# Swaps in a minibinder against a LysR family regulator

The target is a LysR family transcriptional regulator from Hyphomicrobiales, and the sequence may cover just one domain.

Target sequence: MLIHDLQHFIVLARERNFIRAAEACNVTKAVVETSICDLEKYLEAPLISTRSSPVTLTARGEKALLWARKIIDEYEMMQAELSRTRRQ

The site is almost entirely helical, combining the target's N-terminal residues, Y42 and L43, and a long stretch from R60 to R86 that mixes nonpolar and charged side chains. The binder has 73 residues in three helices.

Starting binder: MSEEEEEEEELEKLVEAMLKLIEELAKDLSPETLEQLKKLAEELKRNPKNEEARRIAAFFKRVYAAMKMLAKA

Folding the sequences together gives this model.
């Protein structure tokens, strides 16, 4: 699911370490790696430049990160509104 | 042309856009979120002045727009 892949990508960019990102997301390292692979397939471009710690992004990865943050911010606000509507 | 008729047309366009965007983003949304959004679209049809449903529809449109920008960048 694209939303989970974007969430994992944002955390990876913050932690700059696949193992720490996996821990922060409560998933395995393999799940984070699959999320990045799927996201790169979706965007038809590499997002990660250096995979060993510290992890670094390509130029396309930096651009994708900006939009990923925007998407997740709006998505979370939408879900918060949905929870408020459900409780009413 | 009255303001009331223009507002009704805007709402109808919003509901139609919301339903279309739900369909386009189905793979990217959880089944729970999809169900909730569909219920809110129906709520807008029944109660066009529901401000909470309108706010959620606006968030949904912004999410979709940002996803399109992600794909273009």
């Amino acid at each position: 699911m694209l939303i989970h892949d974007l969430q994992h990508f944002i955390v990876l960019a913050r932690e700059r370490n696949f193992i720490r990102a996996a821990e922060a997301c409560n998933v395995t390292k393999a799940v984070v790696e699959t999320s990045i692979c799927d996201l790169e397939k979706y965007l038809e471009a590499p997002l990660i430049s250096t995979r060993s710690s510290p992890v670094t992004l390509t130029a396309r990865g930096e651009k994708a990160l900006l939009w990923a943050r925007k998407i997740i911010d709006e998505y979370e606000m939408m879900q918060a509104e949905l929870s408020r509507t459900r409780r009413q | 042309m009255s303001e009331e008729e223009e507002e009704e047309e805007e709402l109808e366009k919003l509901v139609e856009a919301m339903l279309k965007l739900i369909e386009e983003l189905a793979k990217d949304l959880s089944p729970e979120t999809l169900e909730q959004l569909k219920k809110l679209a129906e709520e807008l049809k029944r109660n066009p002045k529901n401000e909470e449903a309108r706010r959620i529809a606006a968030f949904f449109k912004r999410v979709y727009a940002a996803m399109k920008m992600l794909a273009k960048a």

All structures and effects on binding here come from computational prediction, not laboratory measurement. Each mutant is made from the running best, initially the starting binder, and compared with it.

## 1. K27->Q, L40->T, F59->W

Engineered into the running best, K27->Q, L40->T and F59->W are predicted to loosen binding. Binder F59 lies against the target's M77, M78 and E81, whereas tryptophan keeps only M78. Threonine gives up binder L40's faint contact with target L82, and position 27 still grazes target M1. The larger ring may fit poorly, though its effect is not isolated.

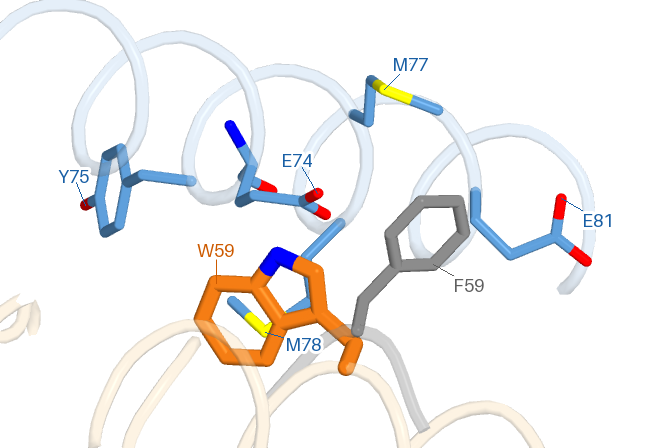
F59->W near target M77, M78 and E81, with the old side chain gray, the new one orange and target residues blue. Each close-up shows one of several predicted models, with close polar atoms joined by dashes; some don't hold up in repeat predictions, and the text doesn't count them.

## 2. Q36->W, V63->Y

With Q36->W and V63->Y in place, the target is predicted to be engaged less well. Binder position 36 trades target L82 for T85. Tyrosine keeps valine's contacts with target E74 and Y75 and adds I3 and I71, while binder T33 loses its hydrogen bond to target Q79. Touching more residues need not mean a better fit.

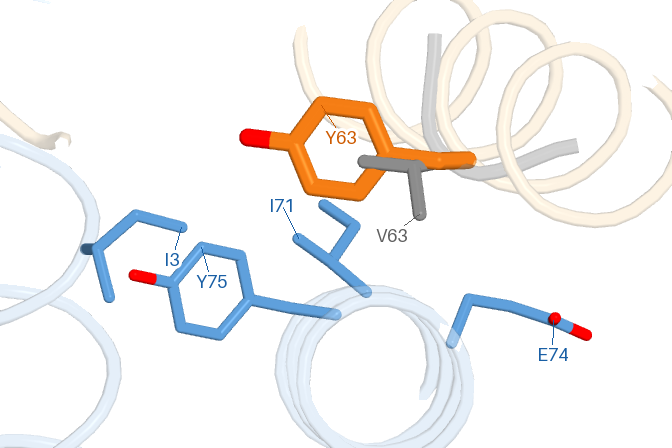
V63->Y beside target I3, I71, E74 and Y75.

## 3. D28->S, E52->R, V63->F

The D28->S, E52->R and V63->F mutant is predicted to bind about as well as the running best. Binder E52 only brushes target T85, but arginine rests on L82 and T85 and hydrogen-bonds to the backbone of E81 and L82. Phenylalanine gains target I3 and I71, keeps Y75 and loses E74, while serine stays on L2. The new contacts bring no net gain, and the swaps are dropped.

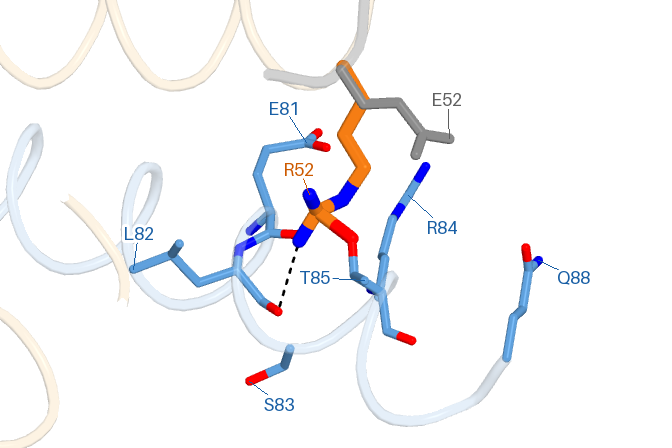
E52->R near target E81, L82 and T85.

## 4. D28->Q

For D28->Q, the predicted effect on binding is unfavorable. The side chain, on the binder's first helix, moves from target L2 to M1. Binder L29 leaves target Y75 and binder T33 loses target Q79, although binder E52 gains a hydrogen bond to target T85. A longer, uncharged residue here may unsettle the neighboring loop.

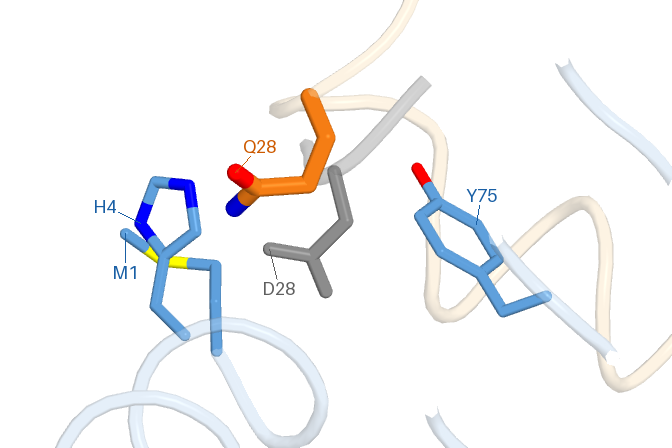
D28->Q near target M1, H4 and Y75, with the old binder laid onto the new pose.

## 5. L37->K, I56->M, M67->I

Predicted binding after L37->K, I56->M and M67->I is far worse than that of the running best. Originally, binder L37 and I56 both cover target L82, with I56 also on E81, and binder M67 meets target I3 and I71. The mutant cannot be placed reliably, so its contacts are unknown. A lysine charge against nonpolar L82 is a plausible but unproven cause.

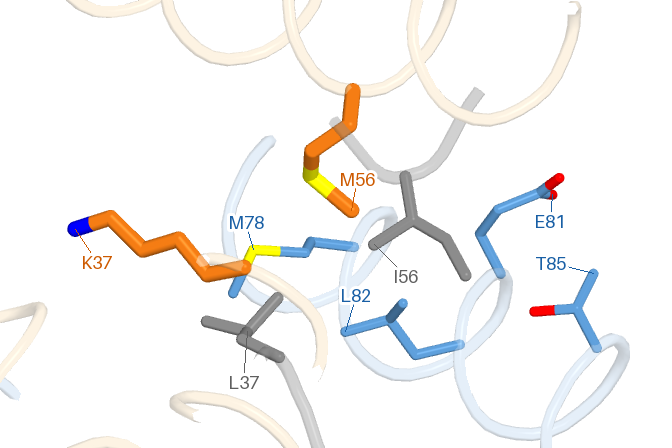
I56->M and L37->K near target M78, E81, L82 and T85.

## 6. L40->F, E52->Q, R62->Y

Introducing L40->F, E52->Q and R62->Y is predicted to weaken binding. Phenylalanine extends a marginal contact with target L82 into packing on L82 and T85, and glutamine settles against T85. Tyrosine still touches target E74 but cannot make arginine's salt bridge, and binder V63 leaves target Y75. The lost charge pair may outweigh the added packing.

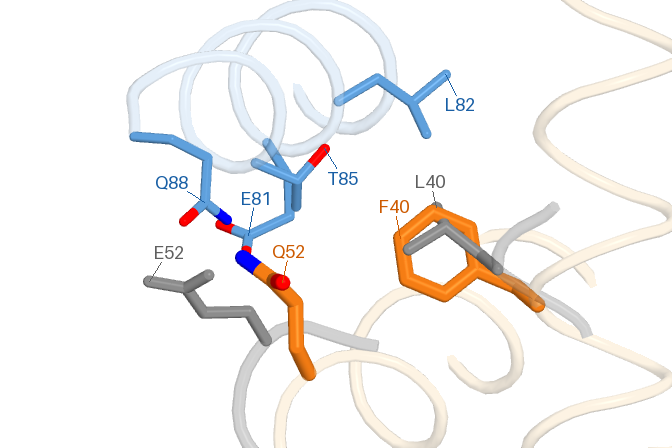
E52->Q and L40->F near target E81, L82 and T85.

## 7. A71->K

With A71->K, the target is expected to be engaged about as well as before. Alanine, near the binder's C-terminus, skims target Y42, L43 and R60, while lysine lies against Y42. The binder's first helix gains contacts, but its T33 and V63 lose target Q79 and Y75, respectively. These changes may cancel, and the swap is not kept.

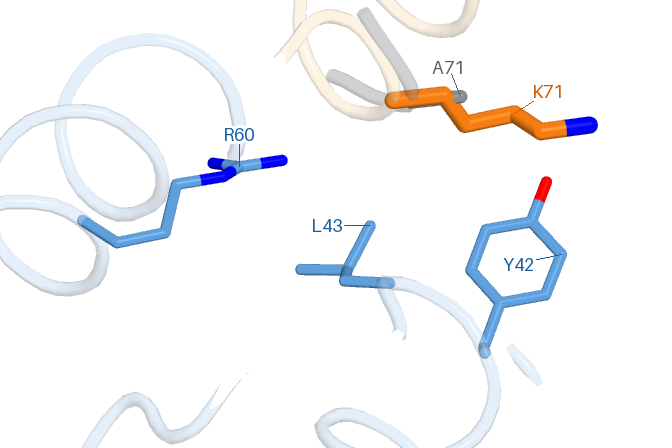
A71->K beside target Y42, L43 and R60.

## 8. Q36->S

The computed verdict on Q36->S is inconsequential. Glutamine, on the binder's second helix, rests on target L82, whereas the shorter serine hydrogen-bonds to target R86. One contact seems to substitute for the other, and the running best stands.

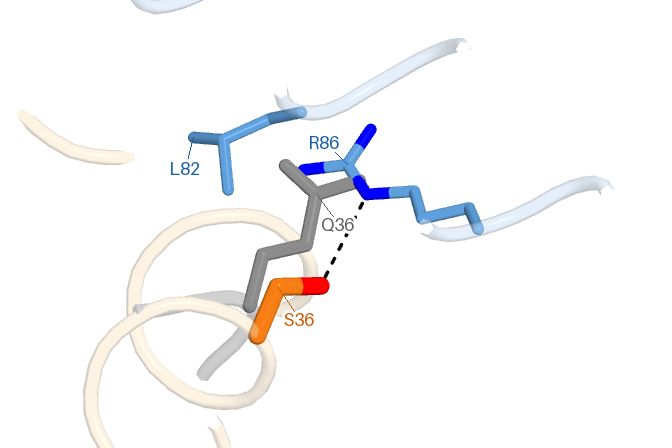
Q36->S near target L82 and R86.

## 9. I56->K, L70->N, A73->Q

For I56->K, L70->N and A73->Q, the predicted effect on binding is neutral. Lysine keeps isoleucine's contacts with target E81 and L82. Binder L70 nestles among target L6, L43, A64, W67 and I71, and both it and binder A73 make backbone hydrogen bonds to target R60. Neither replacement holds a lasting contact.

The binder shifts, however, and its L25, A66 and M67 find new contacts with target I3, W67 and M1, respectively. That may compensate for the vacated pocket. The swaps are not kept.

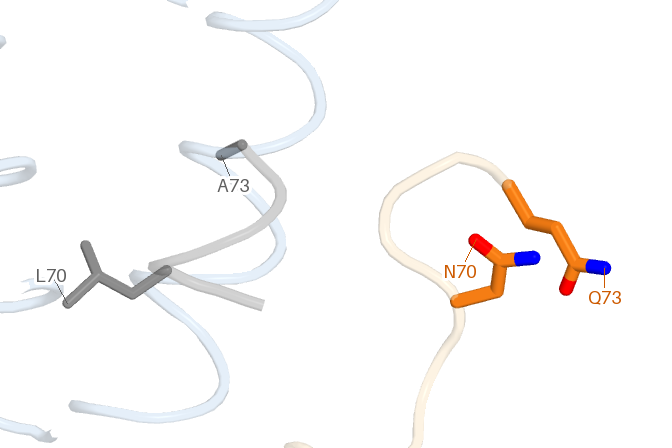
L70->N and A73->Q, with the old binder laid onto the new pose and no target residue close enough to draw.

## 10. R55->H, M67->E

Predicted binding after R55->H and M67->E is worse than that of the running best. Histidine touches target E81 without arginine's salt bridge. Glutamate leaves methionine's nonpolar partners, target I3 and I71, for M1. Either a lost charge pair or an acid beside a hydrophobic patch could account for the decline.

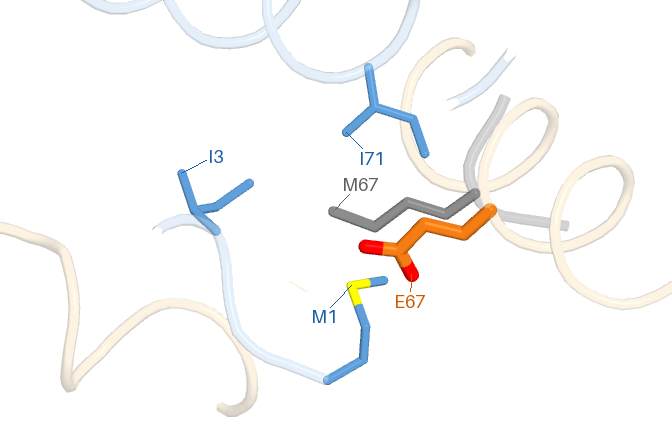
M67->E near target M1, I3 and I71.

## 11. I56->Y, L70->D

Built into the running best, I56->Y and L70->D are predicted to loosen binding greatly, and no dependable pose emerges. Aspartate would put a charge in the target's nonpolar pocket around L43, W67 and I71, probably costlier than the uncharged asparagine of mutant 9. Tyrosine may also crowd target E81 and L82, so the blame cannot be assigned.

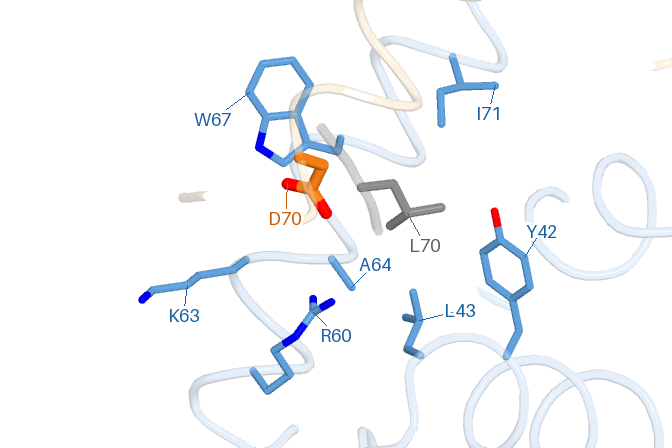
L70->D among target L43, R60, A64, W67 and I71, with the mutant laid onto the earlier design's pose.

## 12. Q36->M

With Q36->M in place, predicted engagement of the target is essentially unchanged. Methionine keeps glutamine's contact with target L82 and also reaches R86. Like the serine result, this suggests a tolerant position, and the running best stays.

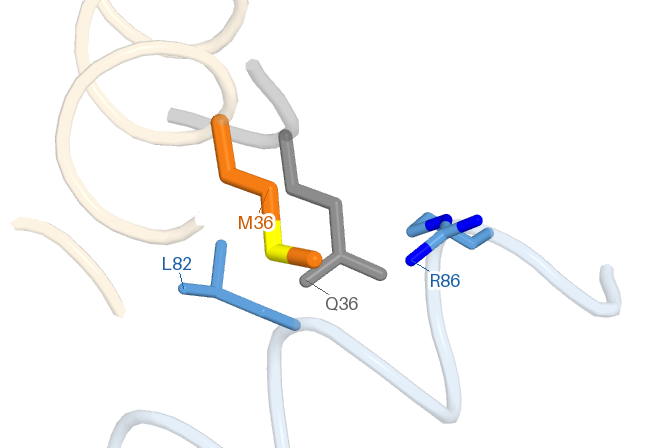
Q36->M beside target L82 and R86.

## 13. R62->Y, A73->M

The computed verdict on R62->Y with A73->M is detrimental. Methionine keeps the terminal backbone hydrogen bond to target R60 and adds packing on K63, A64 and W67, though binder L70 loses its own bond to R60. Tyrosine again forfeits the salt bridge to target E74. Both mutants carrying it fare worse, which suggests that this charge pair matters.

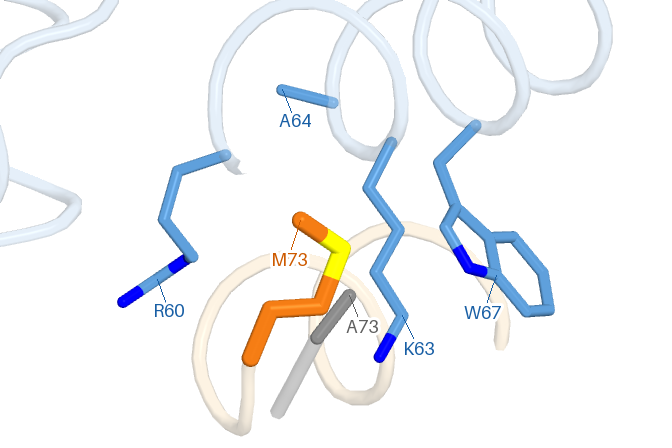
A73->M near target R60, K63, A64 and W67.

## 14. K27->G, T33->D, F59->H

For K27->G, T33->D and F59->H, the predicted effect on binding is favorable. Aspartate exchanges threonine's hydrogen bond to target Q79 for a salt bridge to R86 and packing on L82. Histidine keeps phenylalanine's contacts with target M77 and M78, drops E81 and hydrogen-bonds to E74. Glycine, like lysine, only grazes target M1.

Elsewhere, binder L25 gains target I3 and Y75, and binder Q36 bonds to target R86. Better polar pairing is a likely explanation, though no swap is tested alone. All three enter the running best.

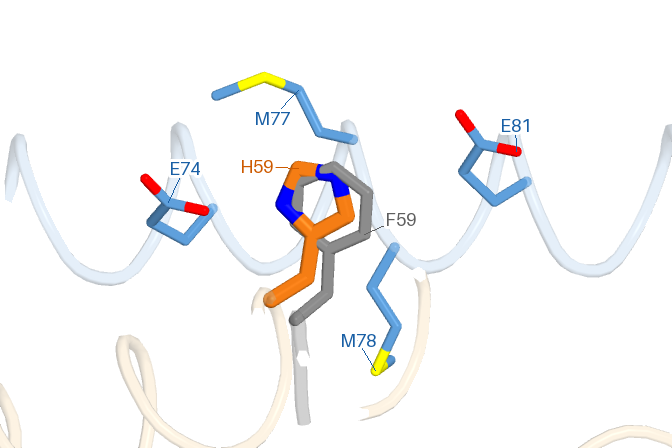
F59->H near target E74, M77, M78 and E81.

## 15. D28->E

Predicted binding after D28->E is on par with that of the running best. There, binder D28 lies against target M1, L2 and I3 and hydrogen-bonds to the backbone of L2 and I3. Glutamate keeps only L2, through packing and a backbone-to-backbone bond. Binder D33 swaps its bridge to target R86 for a hydrogen bond to Y75. The rearrangement seems to break even, and aspartate stays.

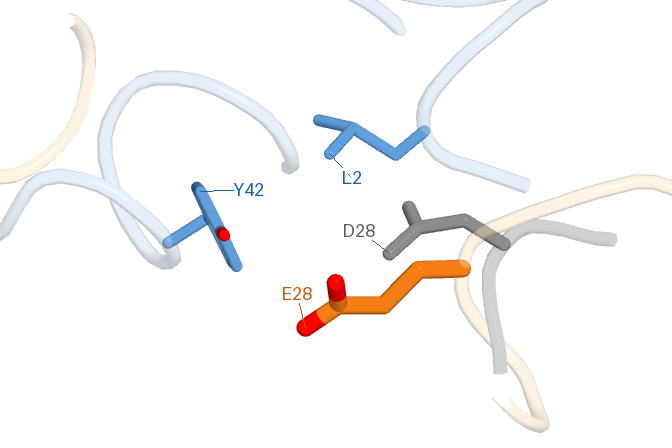
D28->E near target L2 and Y42, with the old binder laid onto the new pose.

## 16. V63->I

Engineered into the running best, V63->I is predicted to tighten binding. Both residues sit on the binder's third helix against target E74 and Y75, so the contact partners do not explain the gain. Isoleucine's extra carbon may fill the space more snugly, without the bulk of the rings tried earlier. The swap is carried forward.

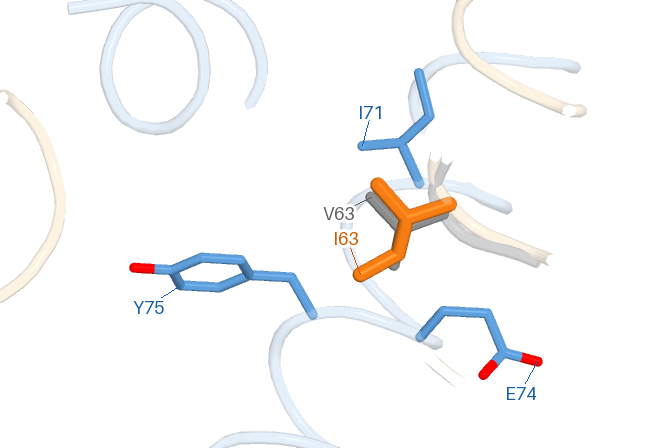
V63->I beside target I71, E74 and Y75.

## 17. M67->I, A73->N

With M67->I and A73->N, the target is predicted to be engaged about equally well. Isoleucine preserves methionine's current contacts with target L2 and I71. Asparagine moves the terminal backbone hydrogen bond from target R60 to K63. Neither is kept, but isoleucine's acceptance here hints that the other swaps drove the large drop in mutant 5.

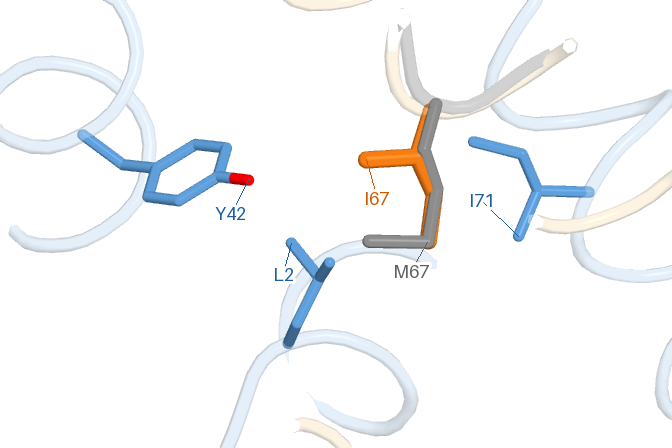
M67->I near target L2, Y42 and I71.

## 18. E24->T, L37->F

The computed verdict on E24->T with L37->F is detrimental. Threonine brushes target L2, where glutamate has no stable contact. Phenylalanine meets target M78 and L82 just as leucine does, but binder I56 loses its packing on L82 and binder Q36 its hydrogen bond to that residue's backbone. The ring may be pushing its neighbors away.

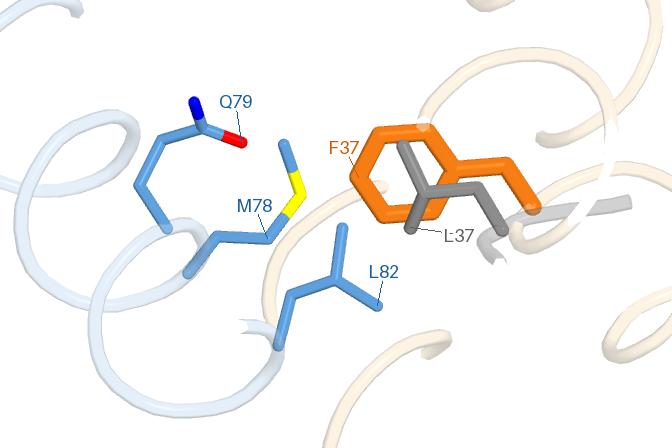
L37->F near target M78, Q79 and L82.

## 19. R55->K, F60->M

For R55->K and F60->M, the predicted effect on binding is favorable. Lysine retains the salt bridge to target E81 and adds packing there, despite the like charge of target R84 nearby. Methionine replaces phenylalanine against target M78, which binder I63 now also reaches. A flexible side chain may let this patch close up, though the two effects cannot be separated. Both swaps are kept.

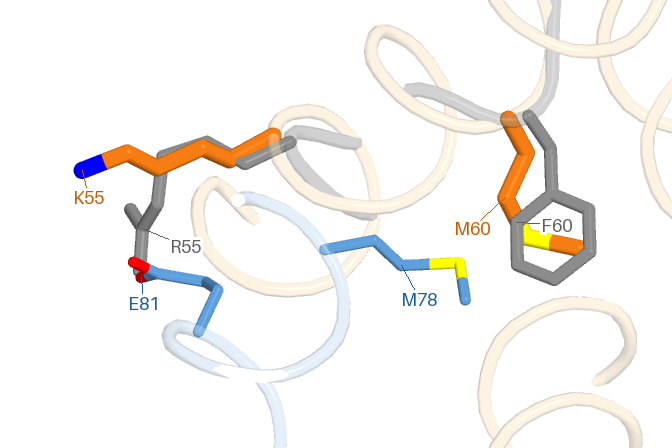
R55->K and F60->M beside target M78 and E81.

## What this target wants

The best design overall is mutant 19, which carries K27->G, T33->D, R55->K, F59->H, F60->M and V63->I. It is predicted to bind far better than the start, with a confidently modelled interface.

Final binder: MSEEEEEEEELEKLVEAMLKLIEELAGDLSPEDLEQLKKLAEELKRNPKNEEARKIAAHMKRIYAAMKMLAKA

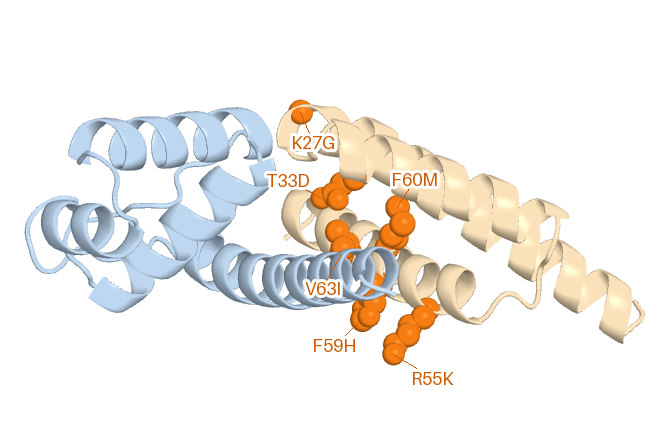
The whole final complex, with the target pale blue, the binder pale orange and side chains that differ from the start as orange spheres.

The predictions favor a nonpolar core of medium-sized side chains. Binder L37, I56 and M60 cover the target's M78 and L82 patch, binder I63 meets target Y75, and binder M67 meets target L2 and I71. Binder L70 fills the pocket by target W67, although a shifted pose can do without it.

Around that core, the predictions favor matched polar partners: cations at binder 55 and 62 for target E81 and E74, histidine at binder 59 for target E74, and aspartate at binder 33 for target R86. An acid at binder 28 suits the target's N-terminal backbone, though serine passes in one combination. Binder 36 accepts glutamine, serine or methionine.

The predictions, largely from combined swaps, argue against charges at binder 37, 67 and 70, and against giving up the salt bridges at 55 and 62. They also discourage glutamine at binder 28 and added aromatic bulk at 36, 37, 40, 56 or 59, while rings at 63 bring no evident benefit.